Student: What surface does this nanobody cover on its target, precorrin-2 dehydrogenase from Eubacteriales?

Tutor: A largely helical patch, with adjoining loops and a stretch of strand, where nonpolar side chains lie among charged ones.

Student: Here is the target: MTSNERPEETGYFPLFIDLWKKKILVAGAGNIAARRIAVLAQFGADITVVAPEISETVRELSGRSQINILCKPYEPDCCKGMYMVLAATDNRELNAKICQDGHDEGAIVNNASDKIQCDFYFPGIVKRGADVIGVNAGGSSHGRARQLRERIEKL

And the starting nanobody: QVQLQESGGGLVQAGGSLRLSCAASGSLYNPIALGWYRQAPGKLRELVAAITNYDRANYADSVKGRFTISRDNAKNTVYLQMNSLKAEDTAVYYCNAFILRGDELKDYWGQGTQVTVSS

Modelled complex:
Amino acid sequence: MTSNERPEETGYFPLFIDLWKKKILVAGAGNIAARRIAVLAQFGADITVVAPEISETVRELSGRSQINILCKPYEPDCCKGMYMVLAATDNRELNAKICQDGHDEGAIVNNASDKIQCDFYFPGIVKRGADVIGVNAGGSSHGRARQLRERIEKL
Amino acid sequence: QVQLQESGGGLVQAGGSLRLSCAASGSLYNPIALGWYRQAPGKLRELVAAITNYDRANYADSVKGRFTISRDNAKNTVYLQMNSLKAEDTAVYYCNAFILRGDELKDYWGQGTQVTVSS
Repeated sequence: MTSNERPEETGYFPLFIDLWKKKILVAGAGNIAARRIAVLAQFGADITVVAPEISETVRELSGRSQINILCKPYEPDCCKGMYMVLAATDNRELNAKICQDGHDEGAIVNNASDKIQCDFYFPGIVKRGADVIGVNAGGSSHGRARQLRERIEKL
Repeated sequence: QVQLQESGGGLVQAGGSLRLSCAASGSLYNPIALGWYRQAPGKLRELVAAITNYDRANYADSVKGRFTISRDNAKNTVYLQMNSLKAEDTAVYYCNAFILRGDELKDYWGQGTQVTVSS
């Protein structure tokens, strides 16, 4: 029996954490990384992005937010001192290594390519000033979480 | 939606100062940043300054030390104080709101206000 997998219906317990001035590493600069950076930027985190190539979307975010860009390949030293590490590169093996390096440094990690290696689910967010609603549709599909968020945004 | 209305442009002598204002109205969206862009004739629109919803400011190198962006939440207004103006600062200045709405990053623009620096 494959007994180590969490039953789907257990879901993720929702927490609201204070990201103010917390150091966050985002590895990768594709569309997933850009969306997550934009969400995190609303909470005053000290965001560092590392990728060998930086997308125009990420550059536009960095010009208008407090985001540090390291235009280079990921190195394990990037995880030092980080509160949170998001592995969002297009390389599954690299993402797994980034997350292990993050754990070795005491960070909480999210692996965009492997749910099992995530300490937390990255939720859909509805934010109105200090009011925040997190949306989690079990992590099963982007479309369902988006539909829920859109319905809540209309309230 | 968000509506942005600039004011404070005009003609000013080199070395002078102007203060631009941008009144924002509309839905309660939480921008990632509010800002000012400018576009001179024959040039691309460029970022001048941006300020986050937690008051962190970024500036173009060409204006750093001369321009200051600020905001007043009670008046829902963003300001650009422009000191030590130079001829190269002549441009149409646009107010901008950069908003994450759902999954999309969107820019909202004002109509622009002309700043002309005479030498």

Tutor: Numbering is sequential along each chain, with no antibody scheme. The structures are predicted, and every verdict on binding is computed from their interfaces rather than measured.

Student: The first candidate is N53H+A57Y+F98Q. What do those binder residues touch?

Tutor: N53 and A57 in CDR2 have no steady partner, while F98 in CDR3 rests against target L61 and R64. The combination is expected to hurt badly, leaving no reliable bound arrangement. Losing the ring is a plausible cause, but it isn't isolated.

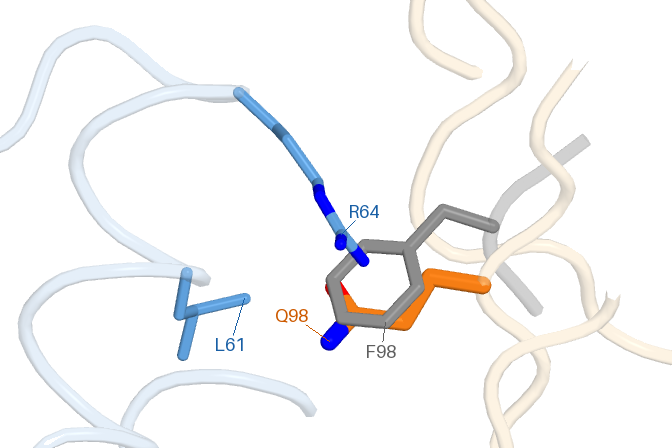
F98Q is shown with the old side chain gray, the new one orange, and target L61 and R64 blue. Dashes in these pictures mark polar contacts in a single prediction; a bond that most other predictions lack is treated as absent in the text.

Student: What about A33D in CDR1?

Tutor: A33 sits against target R64. Aspartate is expected to hurt severely, and the binder can't be placed with confidence. Despite the complementary charge, there may be room only for something small.

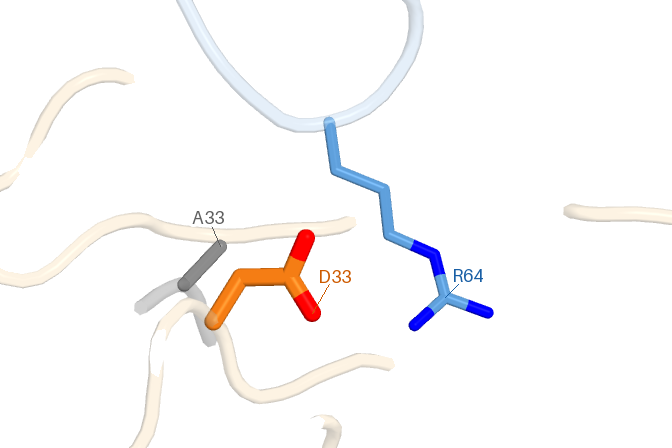
A33D appears beside target R64.

Student: And N58H in CDR2?

Tutor: N58 only grazes target S62, G63, R64 and S65. Histidine is expected to hurt greatly, with no dependable pose. Such light contacts don't explain why.

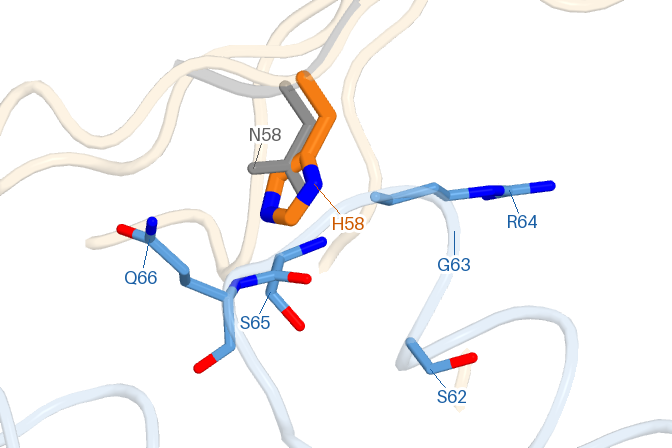
N58H is drawn with target S62 through Q66.

Student: How does Y54D+R56Y+L100R fare?

Tutor: Y54 lies against target W20 and G44 and hydrogen-bonds to the backbone of A41. R56 meets target Q66, and L100 covers target A38 and V39. Together, the replacements are expected to hurt badly, and docking becomes uncertain. Putting charges into two packing sites probably costs something, though the blame can't be divided.

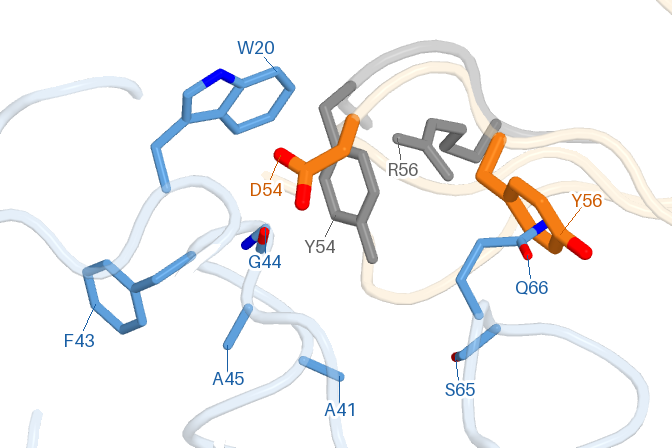
Y54D+R56Y is overlaid on the earlier pose near target W20, A41, G44 and Q66.

Student: What does F98E do alone?

Tutor: It removes the ring lying on target L61 and R64, and is expected to hurt heavily. No convincing complex emerges. A carboxylate could pair with arginine, but is presumably a poor substitute for a broad face against leucine.

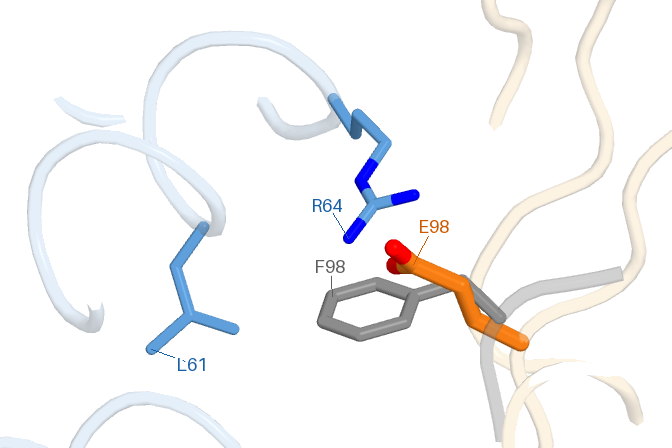
F98E is superimposed on the earlier pose beside target L61 and R64.

Student: And Y54R+A57L+D103R?

Tutor: Y54 contacts target W20, A41 and G44, A57 has no consistent partner, and D103 in CDR3 forms a salt bridge with target R149. This set is expected to hurt severely, leaving the placement unresolved. Lost aromatic packing and charge repulsion could both contribute.

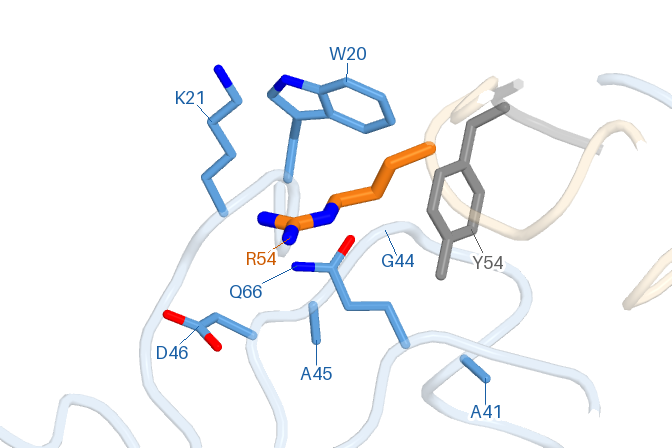
Y54R is shown near target W20, A41 and G44.

Student: What about N96V in CDR3?

Tutor: N96 just brushes target R64. Valine is expected to hurt greatly, with no trustworthy pose. A polar group may be needed near that arginine, though this faint contact is thin evidence.

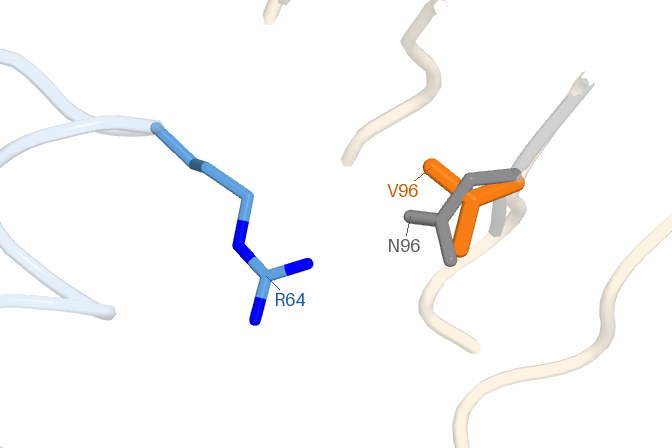
N96V is laid onto the earlier pose beside target R64.

Student: And D103A?

Tutor: D103 pairs with target R149. Trimming it to alanine is expected to hurt badly, and the binder finds no settled position. This single replacement suggests that the salt bridge is an important anchor.

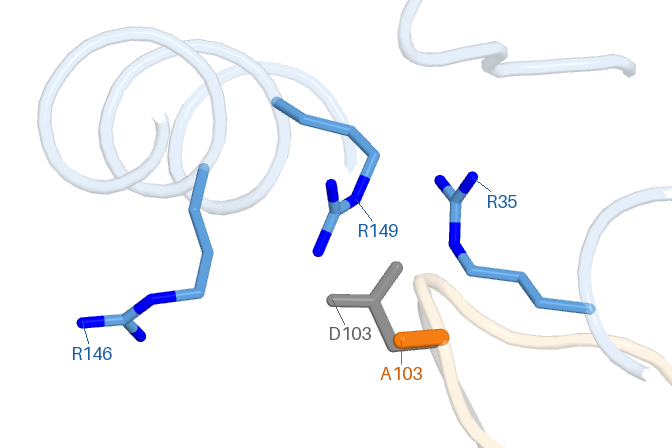
D103A appears with target R35, R146 and R149.

Student: What happens with A50S in CDR2?

Tutor: A50 rests on target R64. Serine is expected to make little difference, so the start remains the running best. S50 lightly touches target G63 and R64, and is probably small enough to fit without adding anything useful.

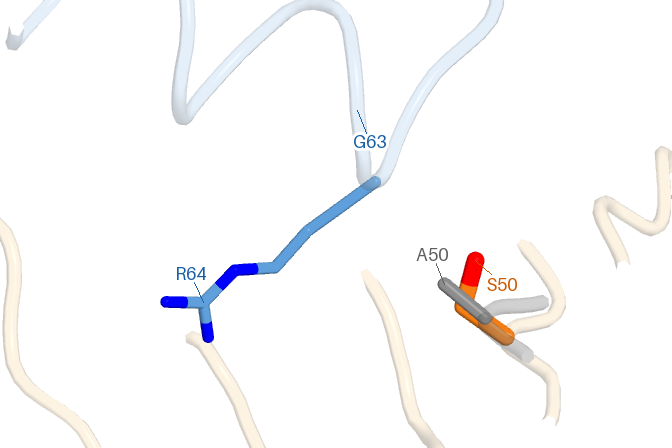
A50S is drawn beside target G63 and R64.

Student: How about A33Q+F98L+L105V?

Tutor: A33 touches target R64, L105 touches target L61, and F98 touches both. The trio is expected to hurt severely, yielding no credible complex. Crowding at binder position 33 or reduced packing from CDR3 might be responsible.

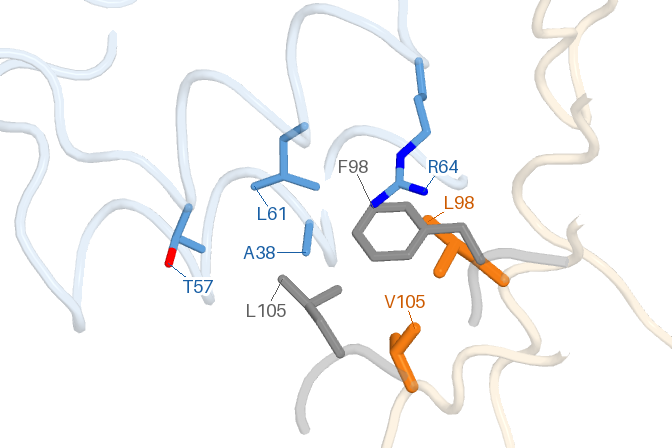
F98L+L105V is overlaid on the earlier pose with target A38, T57, L61 and R64.

Student: And N96D+F98M+D107K?

Tutor: All three border target R64: N96 grazes it, F98 lies against it and target L61, and D107 makes a salt bridge to it. These replacements are expected to hurt greatly, with no reliable docking. Lysine could repel the arginine, and methionine lacks a flat ring, but neither effect is separated out.

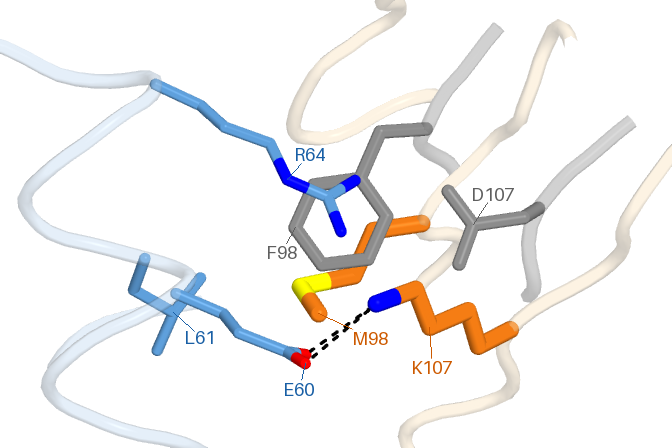
F98M+D107K is shown with target E60, L61 and R64.

Student: What does R56A do?

Tutor: R56 in CDR2 leans on target Q66. Alanine is expected to help, and this candidate becomes the running best. A56 still touches Q66, so the long, charged side chain seems unnecessary, and may be costly to confine beside an arginine-rich surface.

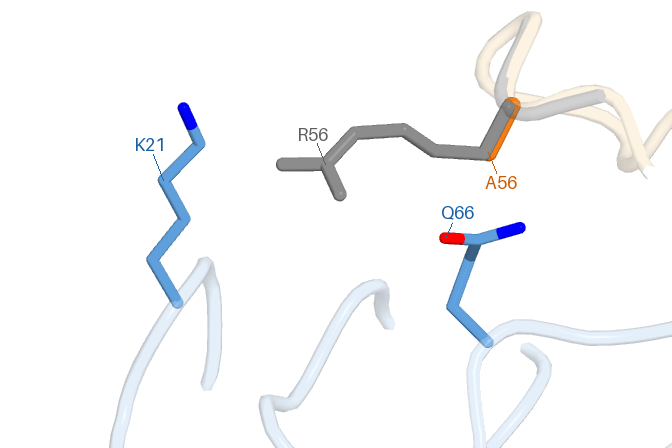
R56A appears near target K21 and Q66.

Student: With R56A carried forward, what about A33L?

Tutor: A33 nestles against target R64. Leucine is expected to hurt badly, leaving no clear pose. Acidic and nonpolar replacements now fare alike, as does the group containing glutamine, which points to size as the constraint.

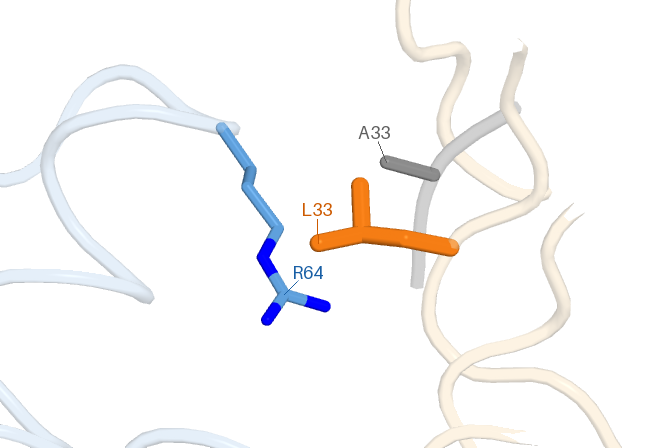
A33L is drawn next to target R64.

Student: And T52I in CDR2?

Tutor: T52 sits against target S65. Isoleucine is expected to hurt heavily, and the binder's placement becomes doubtful. Extra bulk or the missing hydroxyl may suit this polar loop poorly.

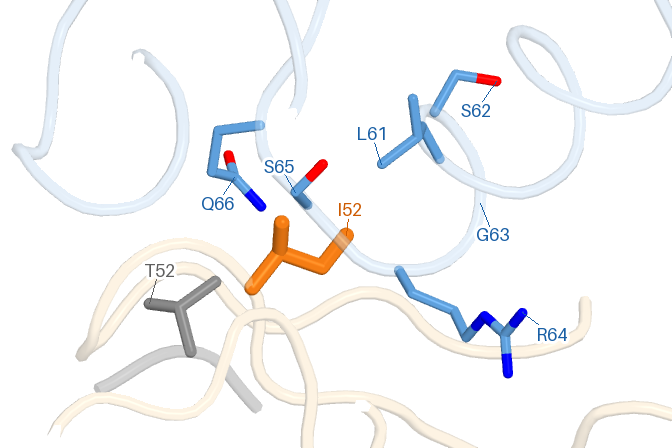
T52I is superimposed on the earlier pose alongside target L61 through Q66.

Student: How does D107N compare?

Tutor: D107 forms a salt bridge with target R64. The amide is expected to be roughly neutral and isn't kept. N107 hydrogen-bonds to the same arginine, suggesting that a polar partner suffices without a full charge.

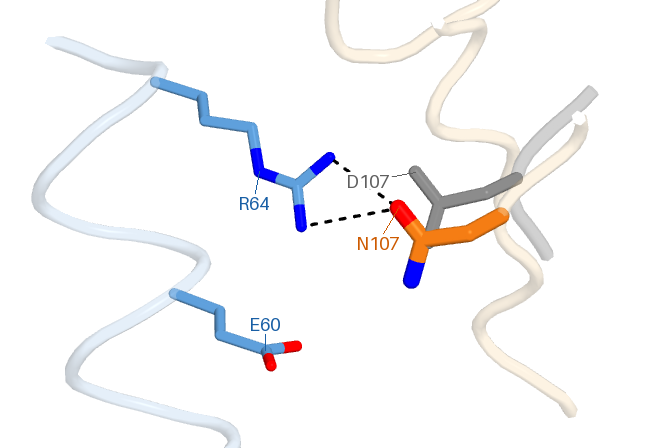
D107N is shown with target E60 and R64.

Student: What about L105P in CDR3?

Tutor: In the running best, L105 contacts target A38 and L61. Proline is expected to help, and is carried forward with R56A. P105 rests on target T57 and L61. Elsewhere, the binder's G26 backbone gains a hydrogen bond to target R128, Y29 meets target E153, and F98 reaches target E60. Binder Y37 stops packing against target R64, and N58 loses hydrogen bonds to the target backbone at G63 and S65. Proline may stiffen the loop and shift how the binder sits.

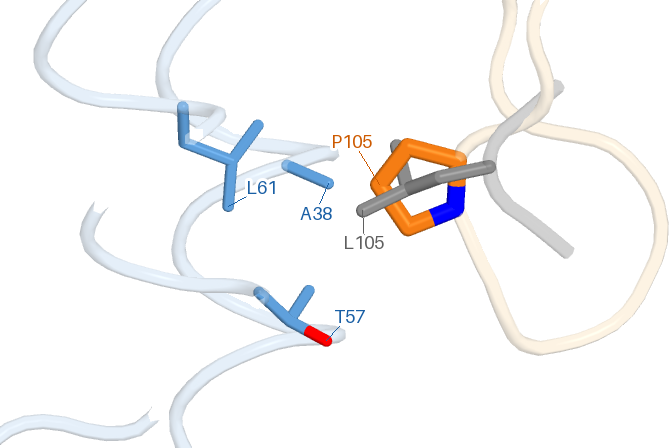
L105P appears with target A38, T57 and L61.

Student: And N53V?

Tutor: N53 now hydrogen-bonds to the backbone of target Q42. Valine is expected to hurt, so asparagine stays. V53 only skims Q42, the bond from binder G26 to target R128 disappears, and binder D107 comes near the like-charged target E60. The likely cause is that valine's side chain cannot hydrogen-bond.

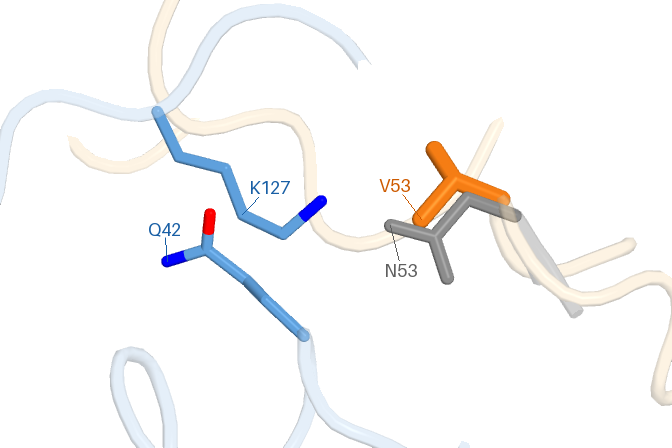
N53V is drawn near target Q42 and K127.

Student: How does Y29S+P31L+F98Y fare?

Tutor: In CDR1, Y29 lies against target V126, R128 and E153 and hydrogen-bonds to the backbone of L155, while P31 grazes target Q42 and K127. F98 contacts target E60, L61 and R64. The set is expected to help and becomes the running best. S29 hydrogen-bonds to target R128, L31 brushes target Q42, and Y98 still covers target L61 and R64. Binder D103 also gains a salt bridge to target R35. Tyrosine plausibly preserves the aromatic packing, but no single replacement can take the credit.

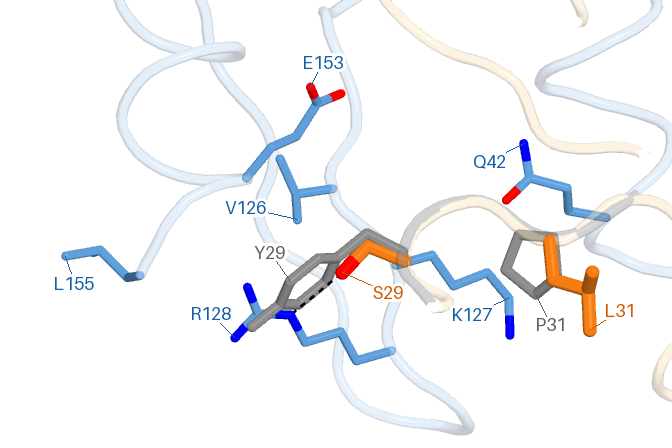
Y29S+P31L is shown with target Q42, V126, K127, R128, E153 and L155.

Student: Which design comes out best overall?

Tutor: The one carrying Y29S+P31L+R56A+F98Y+L105P, which has a confidently modelled interface and is predicted to bind far better than the start: QVQLQESGGGLVQAGGSLRLSCAASGSLSNLIALGWYRQAPGKLRELVAAITNYDAANYADSVKGRFTISRDNAKNTVYLQMNSLKAEDTAVYYCNAYILRGDEPKDYWGQGTQVTVSS

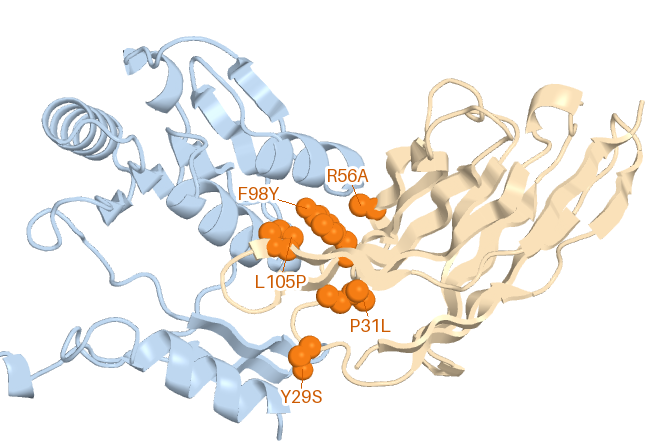
The whole final complex shows the target in pale blue, the binder in pale orange, and side chains differing from the start as orange spheres.

Student: So what does this target want from a binder?

Tutor: The predictions favor surrounding target R64 with small binder residues at 33 and 50, polar partners at 37, 96 and 107, and an aromatic ring at 98 that also covers target L61. They favor an acid at binder 103, facing target R35 and R149. Binder Y54 against target W20, I32 and L100 around target A38, and N30 along the target strand persist too, though none is varied alone.

In the binder, the predictions also prefer alanine over arginine at 56, proline over leucine at 105, and S29, L31 and Y98 as a group. They argue against bulk at 33, losing the ring at 98 or the acid at 103, histidine at 58, and branched nonpolar replacements for T52, N53 or N96.